Client: The target is very short patch repair endonuclease.

Target sequence: MVDKISKEARSRNMSLIQSKNTKPELLVRKYLFNRGLRFRLHDKRLPGKPDLIFPKYKTVVFVNGCFWHHHSCRYGTTPKTNTDFWLNKFQKNKDRDKQNYKDLTSSGWNVIVVWECELKIDTREIILKSLYENITTDR

Starting minibinder: MSKKDKKRKKREKEIKVIVEKMMRAAAMMVDNEKSIAQTLRRLKNDGGKMSKKERKKAIRKIYGSLGVIRSNDNWIRALLRELERVK

The two are predicted to dock like this:
Amino acid sequence: MVDKISKEARSRNMSLIQSKNTKPELLVRKYLFNRGLRFRLHDKRLPGKPDLIFPKYKTVVFVNGCFWHHHSCRYGTTPKTNTDFWLNKFQKNKDRDKQNYKDLTSSGWNVIVVWECELKIDTREIILKSLYENITTDR
Amino acid sequence: MSKKDKKRKKREKEIKVIVEKMMRAAAMMVDNEKSIAQTLRRLKNDGGKMSKKERKKAIRKIYGSLGVIRSNDNWIRALLRELERVK
């Protein structure tokens, strides 16, 4: 059992390292797991359902898509069709995000946000190293 | 492009990425310091007239903003270490 699962995980990890189009969340999860961190996923009890939860470090990580969360980068575009609907939707998302982050931080969580655009191949290494440091730094 | 030119352009890109993210973190800290100041002024001016429930809500808002500041301070510190490592 353990050897089979480990062998399959190693093979899958190597494939992701060598290929493009890796989902940002999966990329973050695999990077941190390979560096020895363990985390929980999908805790419905936490505001905003953080993508990764690190109880040991009282830290949560959100891996945000730039379109859906209307990031200020070039990938946070506004559709030309039905523009008013989308602008209103994006504002509601931003307000919800802000409130979720404050609810988490008011409960003592360190809240880390990593953007999809930051995980592009040319910036990914720096961001992931900094993410690891942020998670593991004694507070 | 020479080997030296490629190395310099990579260094310049790394520094820009790190610094731009630090600038965004610092902006979040400034915004939340302003939020704390606003809430403190409200407590100073109206706190005695606020209900206990209203005061608790204001205090929790300050804790939230302090937490956001700390989270972004953590980002700046981690990114400073990466900036120190740039060759």
């Amino acid at each position: 059992m353990v050897d089979k699962i480990s062998k399959e995980a190693r093979s899958r990890n190597m494939s992701l390292i060598q290929s493009k189009n890796t989902k940002p969340e999966l990329l973050v999860r695999k990077y941190l797991f390979n560096r020895g961190l363990r985390f929980r996923l999908h805790d419905k009890r936490l505001p905003g359902k953080p993508d990764l939860i690190f109880p040991k470090y009282k830290t949560v990580v959100f891996v945000n898509g730039c379109f859906w969360h209307h990031h200020s980068c070039r990938y946070g575009t506004t559709p030309k069709t039905n523009t008013d609907f989308w602008l209103n939707k994006f504002q509601k998302n931003k307000d919800r995000d802000k409130q979720n982050y404050k609810d988490l931080t008011s409960s003592g969580w360190n809240v880390i946000v990593v953007w999809e655009c930051e995980l592009k191949i040319d910036t990914r290494e720096i961001i992931l190293k900094s993410l690891y440091e942020n998670i593991t730094t004694d507070r | 492009m020479s080997k030296k030119d490629k190395k310099r352009k990579k260094r310049e890109k790394e520094i820009k990425v790190i610094v731009e993210k630090m600038m965004r973190a610092a902006a979040m800290m400034v915004d939340n310091e302003k939020s704390i100041a606003q809430t403190l002024r409200r407590l100073k001016n109206d706190g005695g007239k606020m209900s206990k429930k209203e005061r608790k809500k204001a205090i929790r808002k300050i804790y939230g903003s302090l937490g956001v500041i700390r989270s972004n301070d953590n980002w700046i510190r981690a990114l400073l270490r990466e900036l120190e490592r740039v060759k």

Consultant: All structures and binding effects here are computational predictions, not measurements.

Client: The binder's K13, in helix 1, lies against the target's D122 and forms a salt bridge with it. Suppose K13Y is introduced. What happens to binding?

Consultant: Probably little changes, so the starting design remains the parent. Y13 rests on the target's D122 and T123, and the binder's R85 gains a salt bridge to E133. These contacts may offset the lost charge pair.

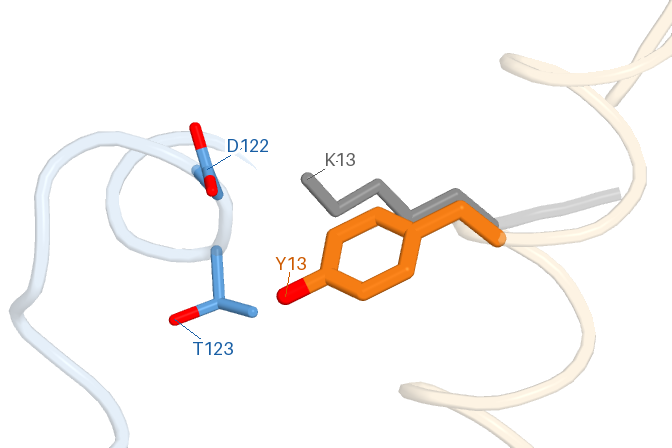
K13Y beside D122 and T123, with the old side chain gray, the new one orange and target residues blue. Each close-up shows one of several predicted models, with close polar atoms joined by dashes; the text counts only contacts that most of the models share.

Client: L79, in binder helix 2, sits against the target's S130. Does L79K make this a better binder?

Consultant: No, it is predicted to be a far worse one. No reliable bound arrangement emerges. A likely reason is that lysine brings a charge to a largely nonpolar patch, where shedding its water is costly.

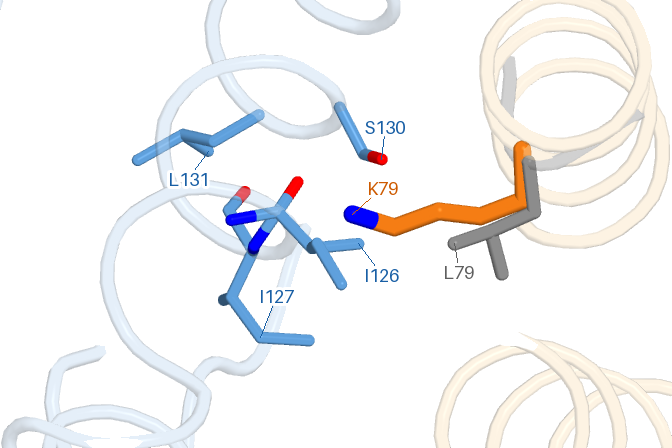
L79K overlaid on the parent's pose, with target residues I126, I127, S130 and L131.

Client: In helix 2, Y63 grazes the target's T105 and S106, while N74 hydrogen-bonds to N110 and leans on R139. Should Y63R+N74R count as a gain-of-binding mutant?

Consultant: No, the predicted effect is neutral, and neither substitution is kept. R63 stays as peripheral as the tyrosine. R74 instead lies along the target's N134, hydrogen-bonding to its side chain and to the backbone of N134 and T137, which may be an even trade.

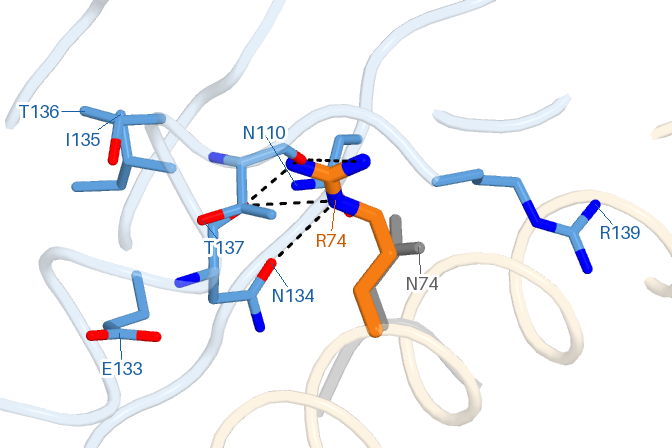
N74R with target residues N110, N134, T137 and R139.

Client: E14 in helix 1 contacts the target's I126, and A78 in helix 2 nestles against S130, E133 and N134. Would you estimate that E14D+A78G improves, impairs or maintains binding?

Consultant: It likely impairs it, and the mutant's placement is uncertain. Aspartate keeps the charge with less reach, while glycine removes a methyl group and tends to loosen helices. Either could be responsible.

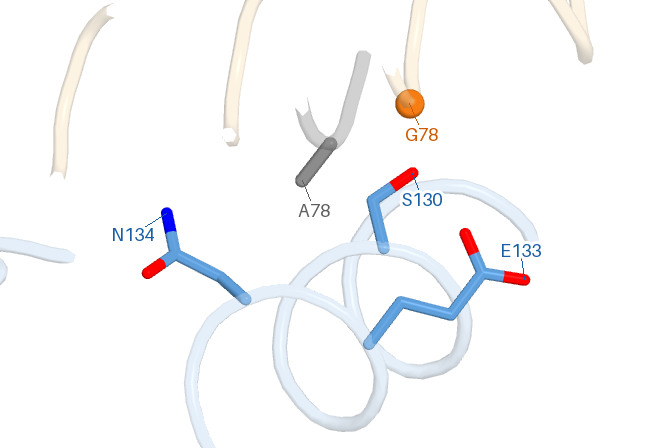
A78G with target residues S130, E133 and N134.

Client: N74E replaces the binder asparagine that meets the target's N110 and R139. Which bin does it go in: stronger binder, weaker binder or no change?

Consultant: Weaker binder, by prediction, with no dependable contacts to inspect. Glutamate might seem a match for R139, but it cannot donate a hydrogen bond as asparagine and arginine can, and that may matter here.

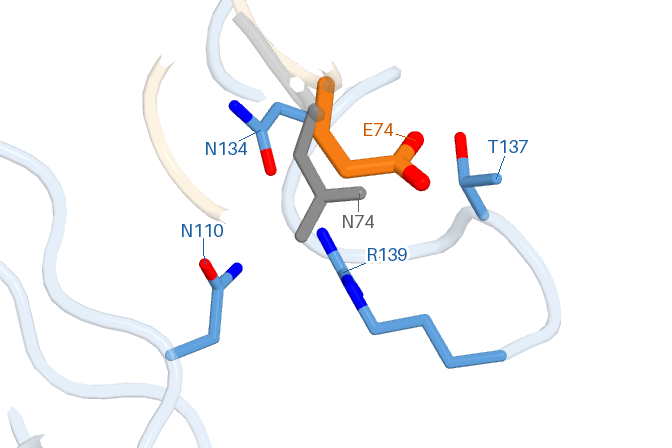
N74E with target residues N110, N134, T137 and R139.

Client: What happens when the binder carries K13F, giving up the lysine paired with the target's D122?

Consultant: Binding probably deteriorates, and the complex is poorly defined. The lost salt bridge cannot be the whole explanation, since tyrosine is tolerated. Perhaps tyrosine's hydroxyl suits this polar loop better than a bare ring does.

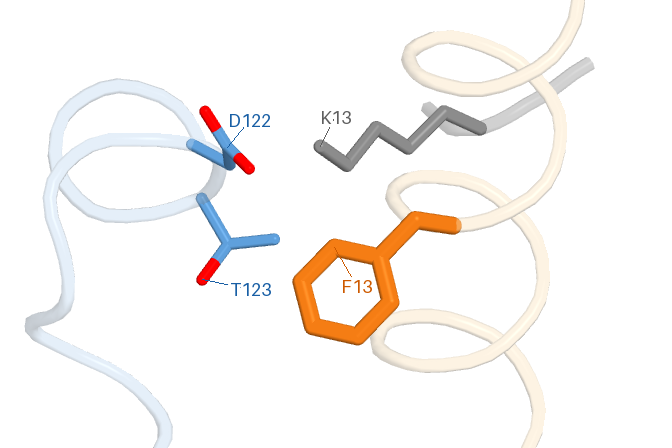
K13F with target residues D122 and T123.

Client: W75 in helix 2 presses against the target's I112, V114, S130 and L131. Suppose W75V is introduced. How does binding respond?

Consultant: It probably weakens greatly, with no convincing way to dock. Tryptophan spans a mostly hydrophobic surface between a target strand and helix, and valine is presumably too small to cover it.

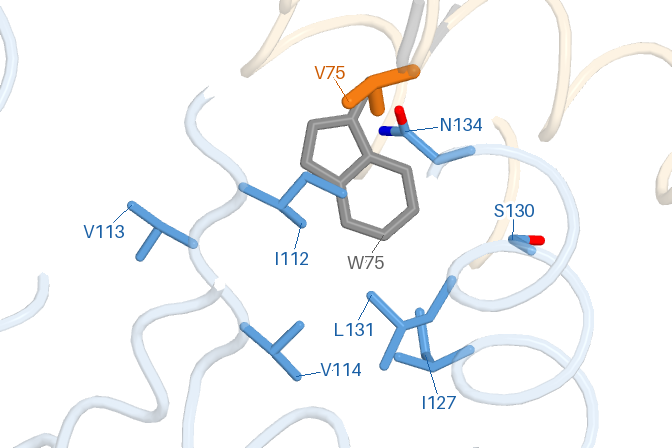
W75V overlaid on the parent's pose, with target residues I112, V114, S130 and L131.

Client: In helix 2, G67 just brushes the target's T105, and S71 hydrogen-bonds to N110 and the backbone of V111. Does G67N+S71V make a better binder?

Consultant: No, a much worse one is predicted, and its position is unresolved. Valine lacks the hydroxyl that lets serine bond to the target strand, and asparagine may crowd the space by T105. Their effects cannot be separated.

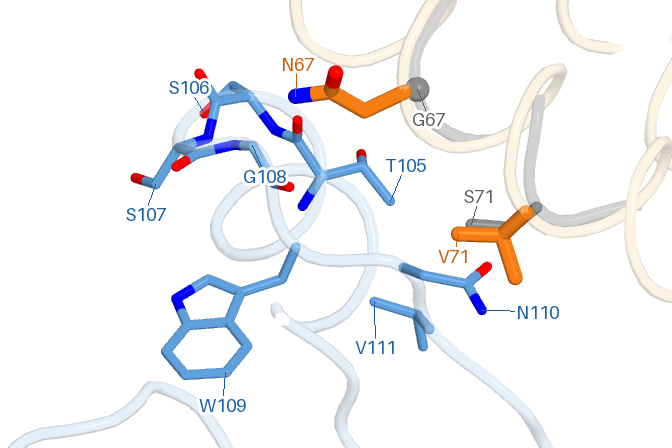
G67N+S71V overlaid on the parent's pose, with target residues T105, N110 and V111.

Client: The binder's A78 fits against S130, E133 and N134 on a target helix. Should A78Y be considered a gain-of-binding mutant?

Consultant: No, it is expected to lose binding heavily. There is no trustworthy bound structure, but a ring probably cannot fit where a methyl group sits between closely apposed helices.

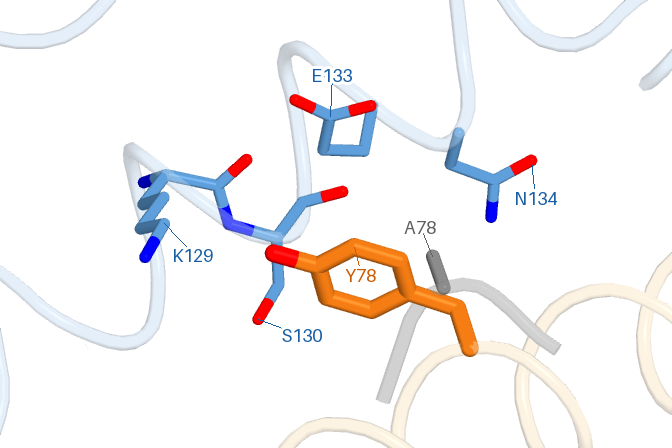
A78Y with target residues K129, S130, E133 and N134.

Client: A78R puts a positive side chain at that same spot, beside the target's E133. Does it improve, impair or maintain binding?

Consultant: It likely impairs it severely. The mutant finds no clear seat on the target. Any attraction to E133 seems to be outweighed by arginine's bulk.

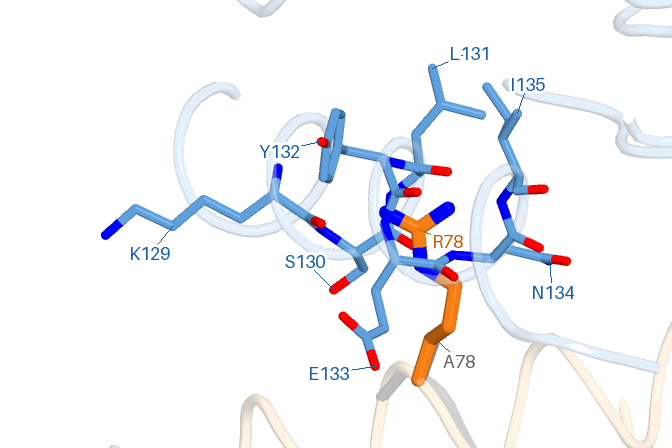
A78R overlaid on the parent's pose, with target residues S130, E133 and N134.

Client: R60 in helix 2 only skims the target's D103, S106 and S107. How would you sort R60N: stronger, weaker or no change?

Consultant: No change is predicted, so the parent is still the starting design. N60 makes only glancing contact with S106, suggesting that the arginine contributes little at this edge.

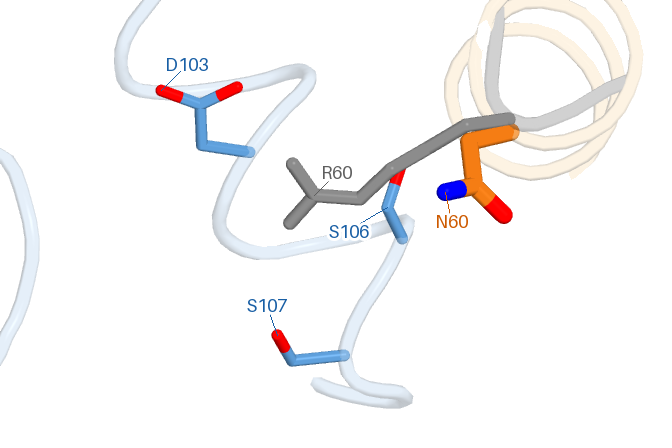
R60N with target residues D103, S106 and S107.

Client: The binder's E14 rests on the target's I126, and G64 in helix 2 makes a backbone hydrogen bond to T105. What happens with E14K+G64N?

Consultant: Binding probably deteriorates, and the new contacts cannot be assigned. A side chain at 64 could obstruct the close approach to T105, but the charge reversal at 14 may also contribute.

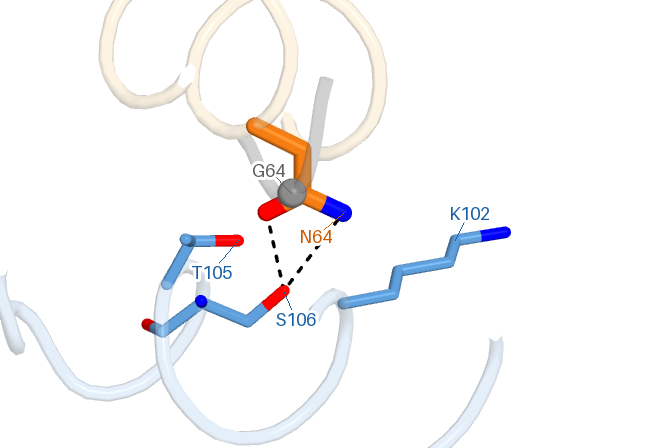
G64N with target residues K102, T105 and S106.

Client: R81 in helix 2 lies along the target's E133, forms a salt bridge with it and hydrogen-bonds to T137. Suppose R81L is introduced. What follows?

Consultant: Binding probably weakens sharply, leaving no well-defined complex. Leucine suits a helix but can supply neither the charge pair nor the hydrogen bond, which plausibly explains the loss.

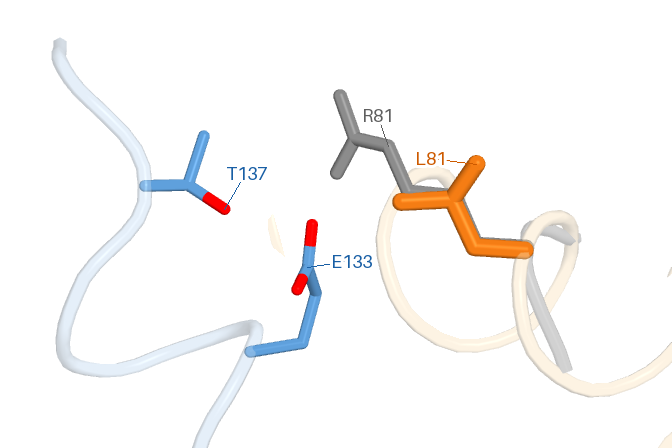
R81L overlaid on the parent's pose, with target residues E133 and T137.

Client: Does A78H, at the binder alanine facing the target's S130, E133 and N134, make a better binder?

Consultant: No, the prediction is a far worse one, without a settled binding mode. Histidine, tyrosine and arginine differ in chemistry yet fare alike, pointing to size as the shared problem.

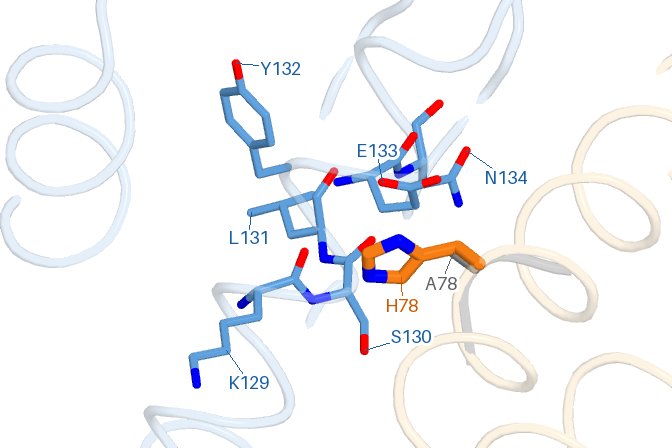
A78H overlaid on the parent's pose, with target residues S130, E133 and N134.

Client: R81I replaces the binder arginine that engages the target's E133 and T137. Is it a gain-of-binding mutant?

Consultant: No, a large loss is predicted, and the binder cannot be placed reliably. Like leucine, isoleucine offers these polar partners nothing to bond with, which is the likely common cause.

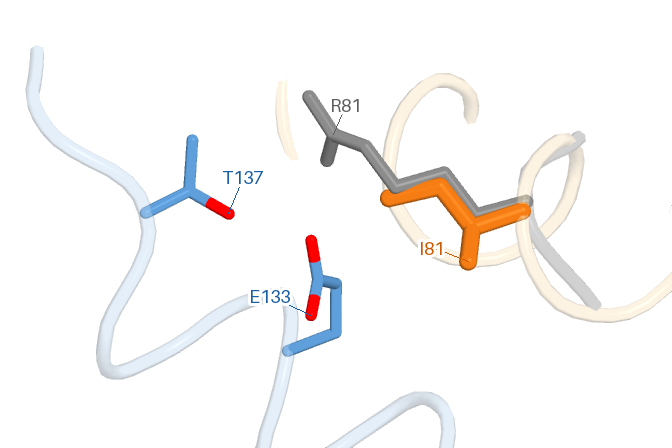
R81I overlaid on the parent's pose, with target residues E133 and T137.

Client: E14Q changes the binder glutamate lying on the target's I126. Would you estimate that it improves, impairs or maintains binding?

Consultant: It likely improves it greatly, and this mutant becomes the parent. Q14 keeps the I126 contact and hydrogen-bonds to the backbone of D122. The binder's K10 now touches D122, and its S71 and N74 engage N134, although the hydrogen bonds from G64 to T105 and from S71 to V111 disappear.

Glutamine keeps glutamate's reach, adds a hydrogen-bond donor and removes a negative charge near the acidic D122, which may explain the gain. Lysine also removes that charge, but it and aspartate appear only alongside other substitutions, so neither gives a clean comparison.

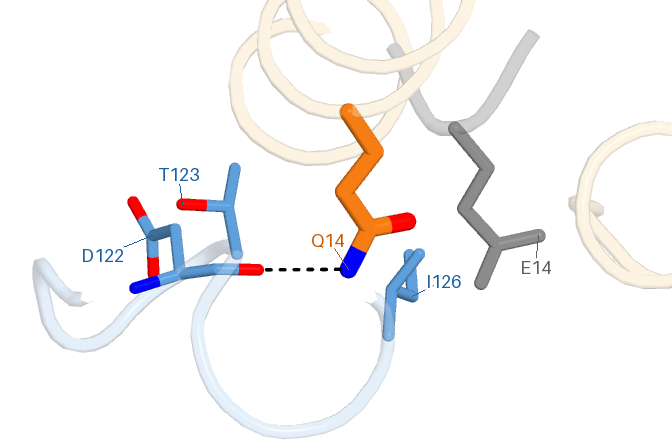
E14Q with target residues D122, T123 and I126.

Client: In this parent, E82 in helix 2 touches the target's I126 and K129, forms a salt bridge with K129 and sits near the like-charged E133. Is E82N stronger, weaker or no change?

Consultant: Stronger, by prediction, and it joins E14Q in the parent. N82 lies against I126, K129 and S130 and hydrogen-bonds to S130 and E133. Replacing repulsion with hydrogen bonds appears to be worth more than the salt bridge.

Elsewhere, the binder's V17, R24 and R60 pick up the target's E118, H71 and S106, respectively. Q14's bond to D122 and the contacts of S71 and N74 with N134 drop out, so they may be dispensable.

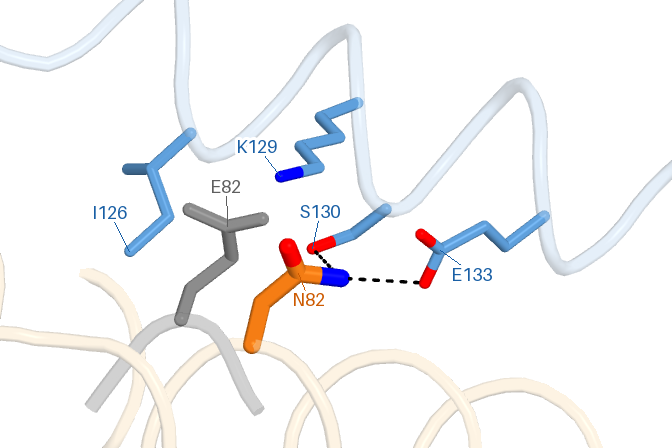
E82N with target residues I126, K129, S130 and E133.

Client: K21 in helix 1 lies against the target's E118, pairs with its charge and hydrogen-bonds to the backbone of V113. K61 in helix 2 has no consistent partner on the target. What happens with K21A+K61D?

Consultant: Binding probably improves, and both substitutions are kept. A21 scarcely reaches E118, while D61 forms a salt bridge with the target's K102. The binder's M28 and V68 gain contact with Y101 and its S35 hydrogen-bonds to K102, while its R24 and W75 lose hydrogen bonds to S72 and the V113 backbone.

The charge reversal may draw the binder toward the helix bearing K102, but neither substitution appears alone, so the credit belongs to the pair.

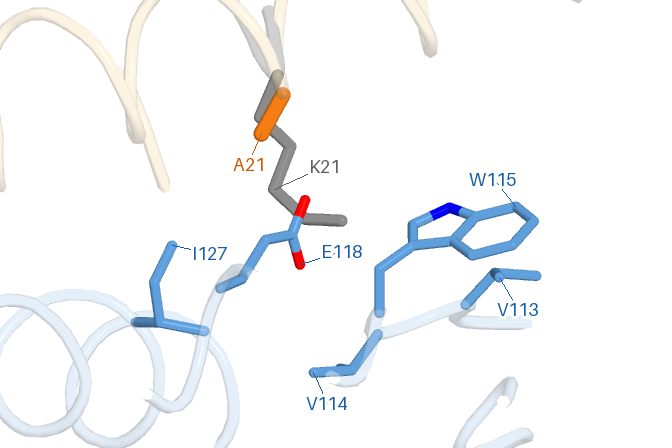
K21A with target residues V113, V114, W115, E118 and I127.

Client: Which design ranks highest overall?

Consultant: The one carrying E14Q+K21A+K61D+E82N, which is predicted to bind far better than the starting design.

Its sequence: MSKKDKKRKKREKQIKVIVEAMMRAAAMMVDNEKSIAQTLRRLKNDGGKMSKKERKKAIRDIYGSLGVIRSNDNWIRALLRNLERVK

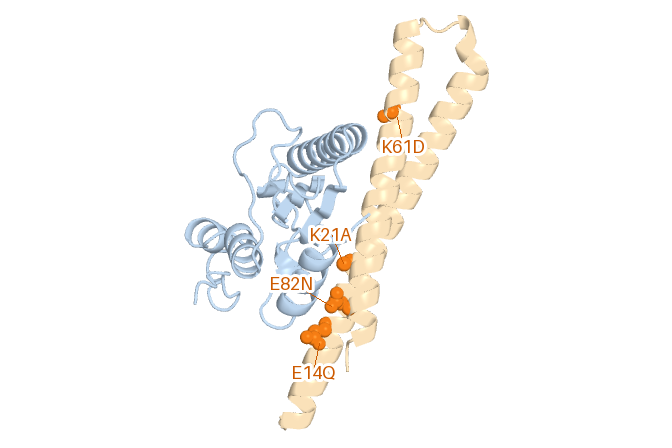
The whole final complex, with the target pale blue, the binder pale orange and side chains that differ from the start as orange spheres.

Client: What does this target want from a binder?

Consultant: The predictions favor a closely fitting helix 2. That means a large aromatic at 75 over the target's I112 and L131, a small alanine at 78 against S130 and N134, and a nonpolar leucine at 79. Around that core they favor polar side chains: a hydrogen-bond donor at 74, a neutral amide at 82, and arginine at 81, although the final contacts do not explain that last preference. Serine at 71 and glycines at 64 and 67 seem worth keeping, on evidence from paired substitutions only.

On helix 1, they favor glutamine at 14 against the target's I126, with V17 and I18 adding nonpolar contact. Alanine at 21 is favored together with an aspartate at 61 of helix 2, facing the target's K102. Binder positions 60 and 63 look more forgiving, and 13 accepts lysine or tyrosine.

The predictions argue against bulk at 78, a small side chain at 75, lysine at 79, aliphatic residues at 81, phenylalanine at 13, and glutamate at 14, 74 or 82.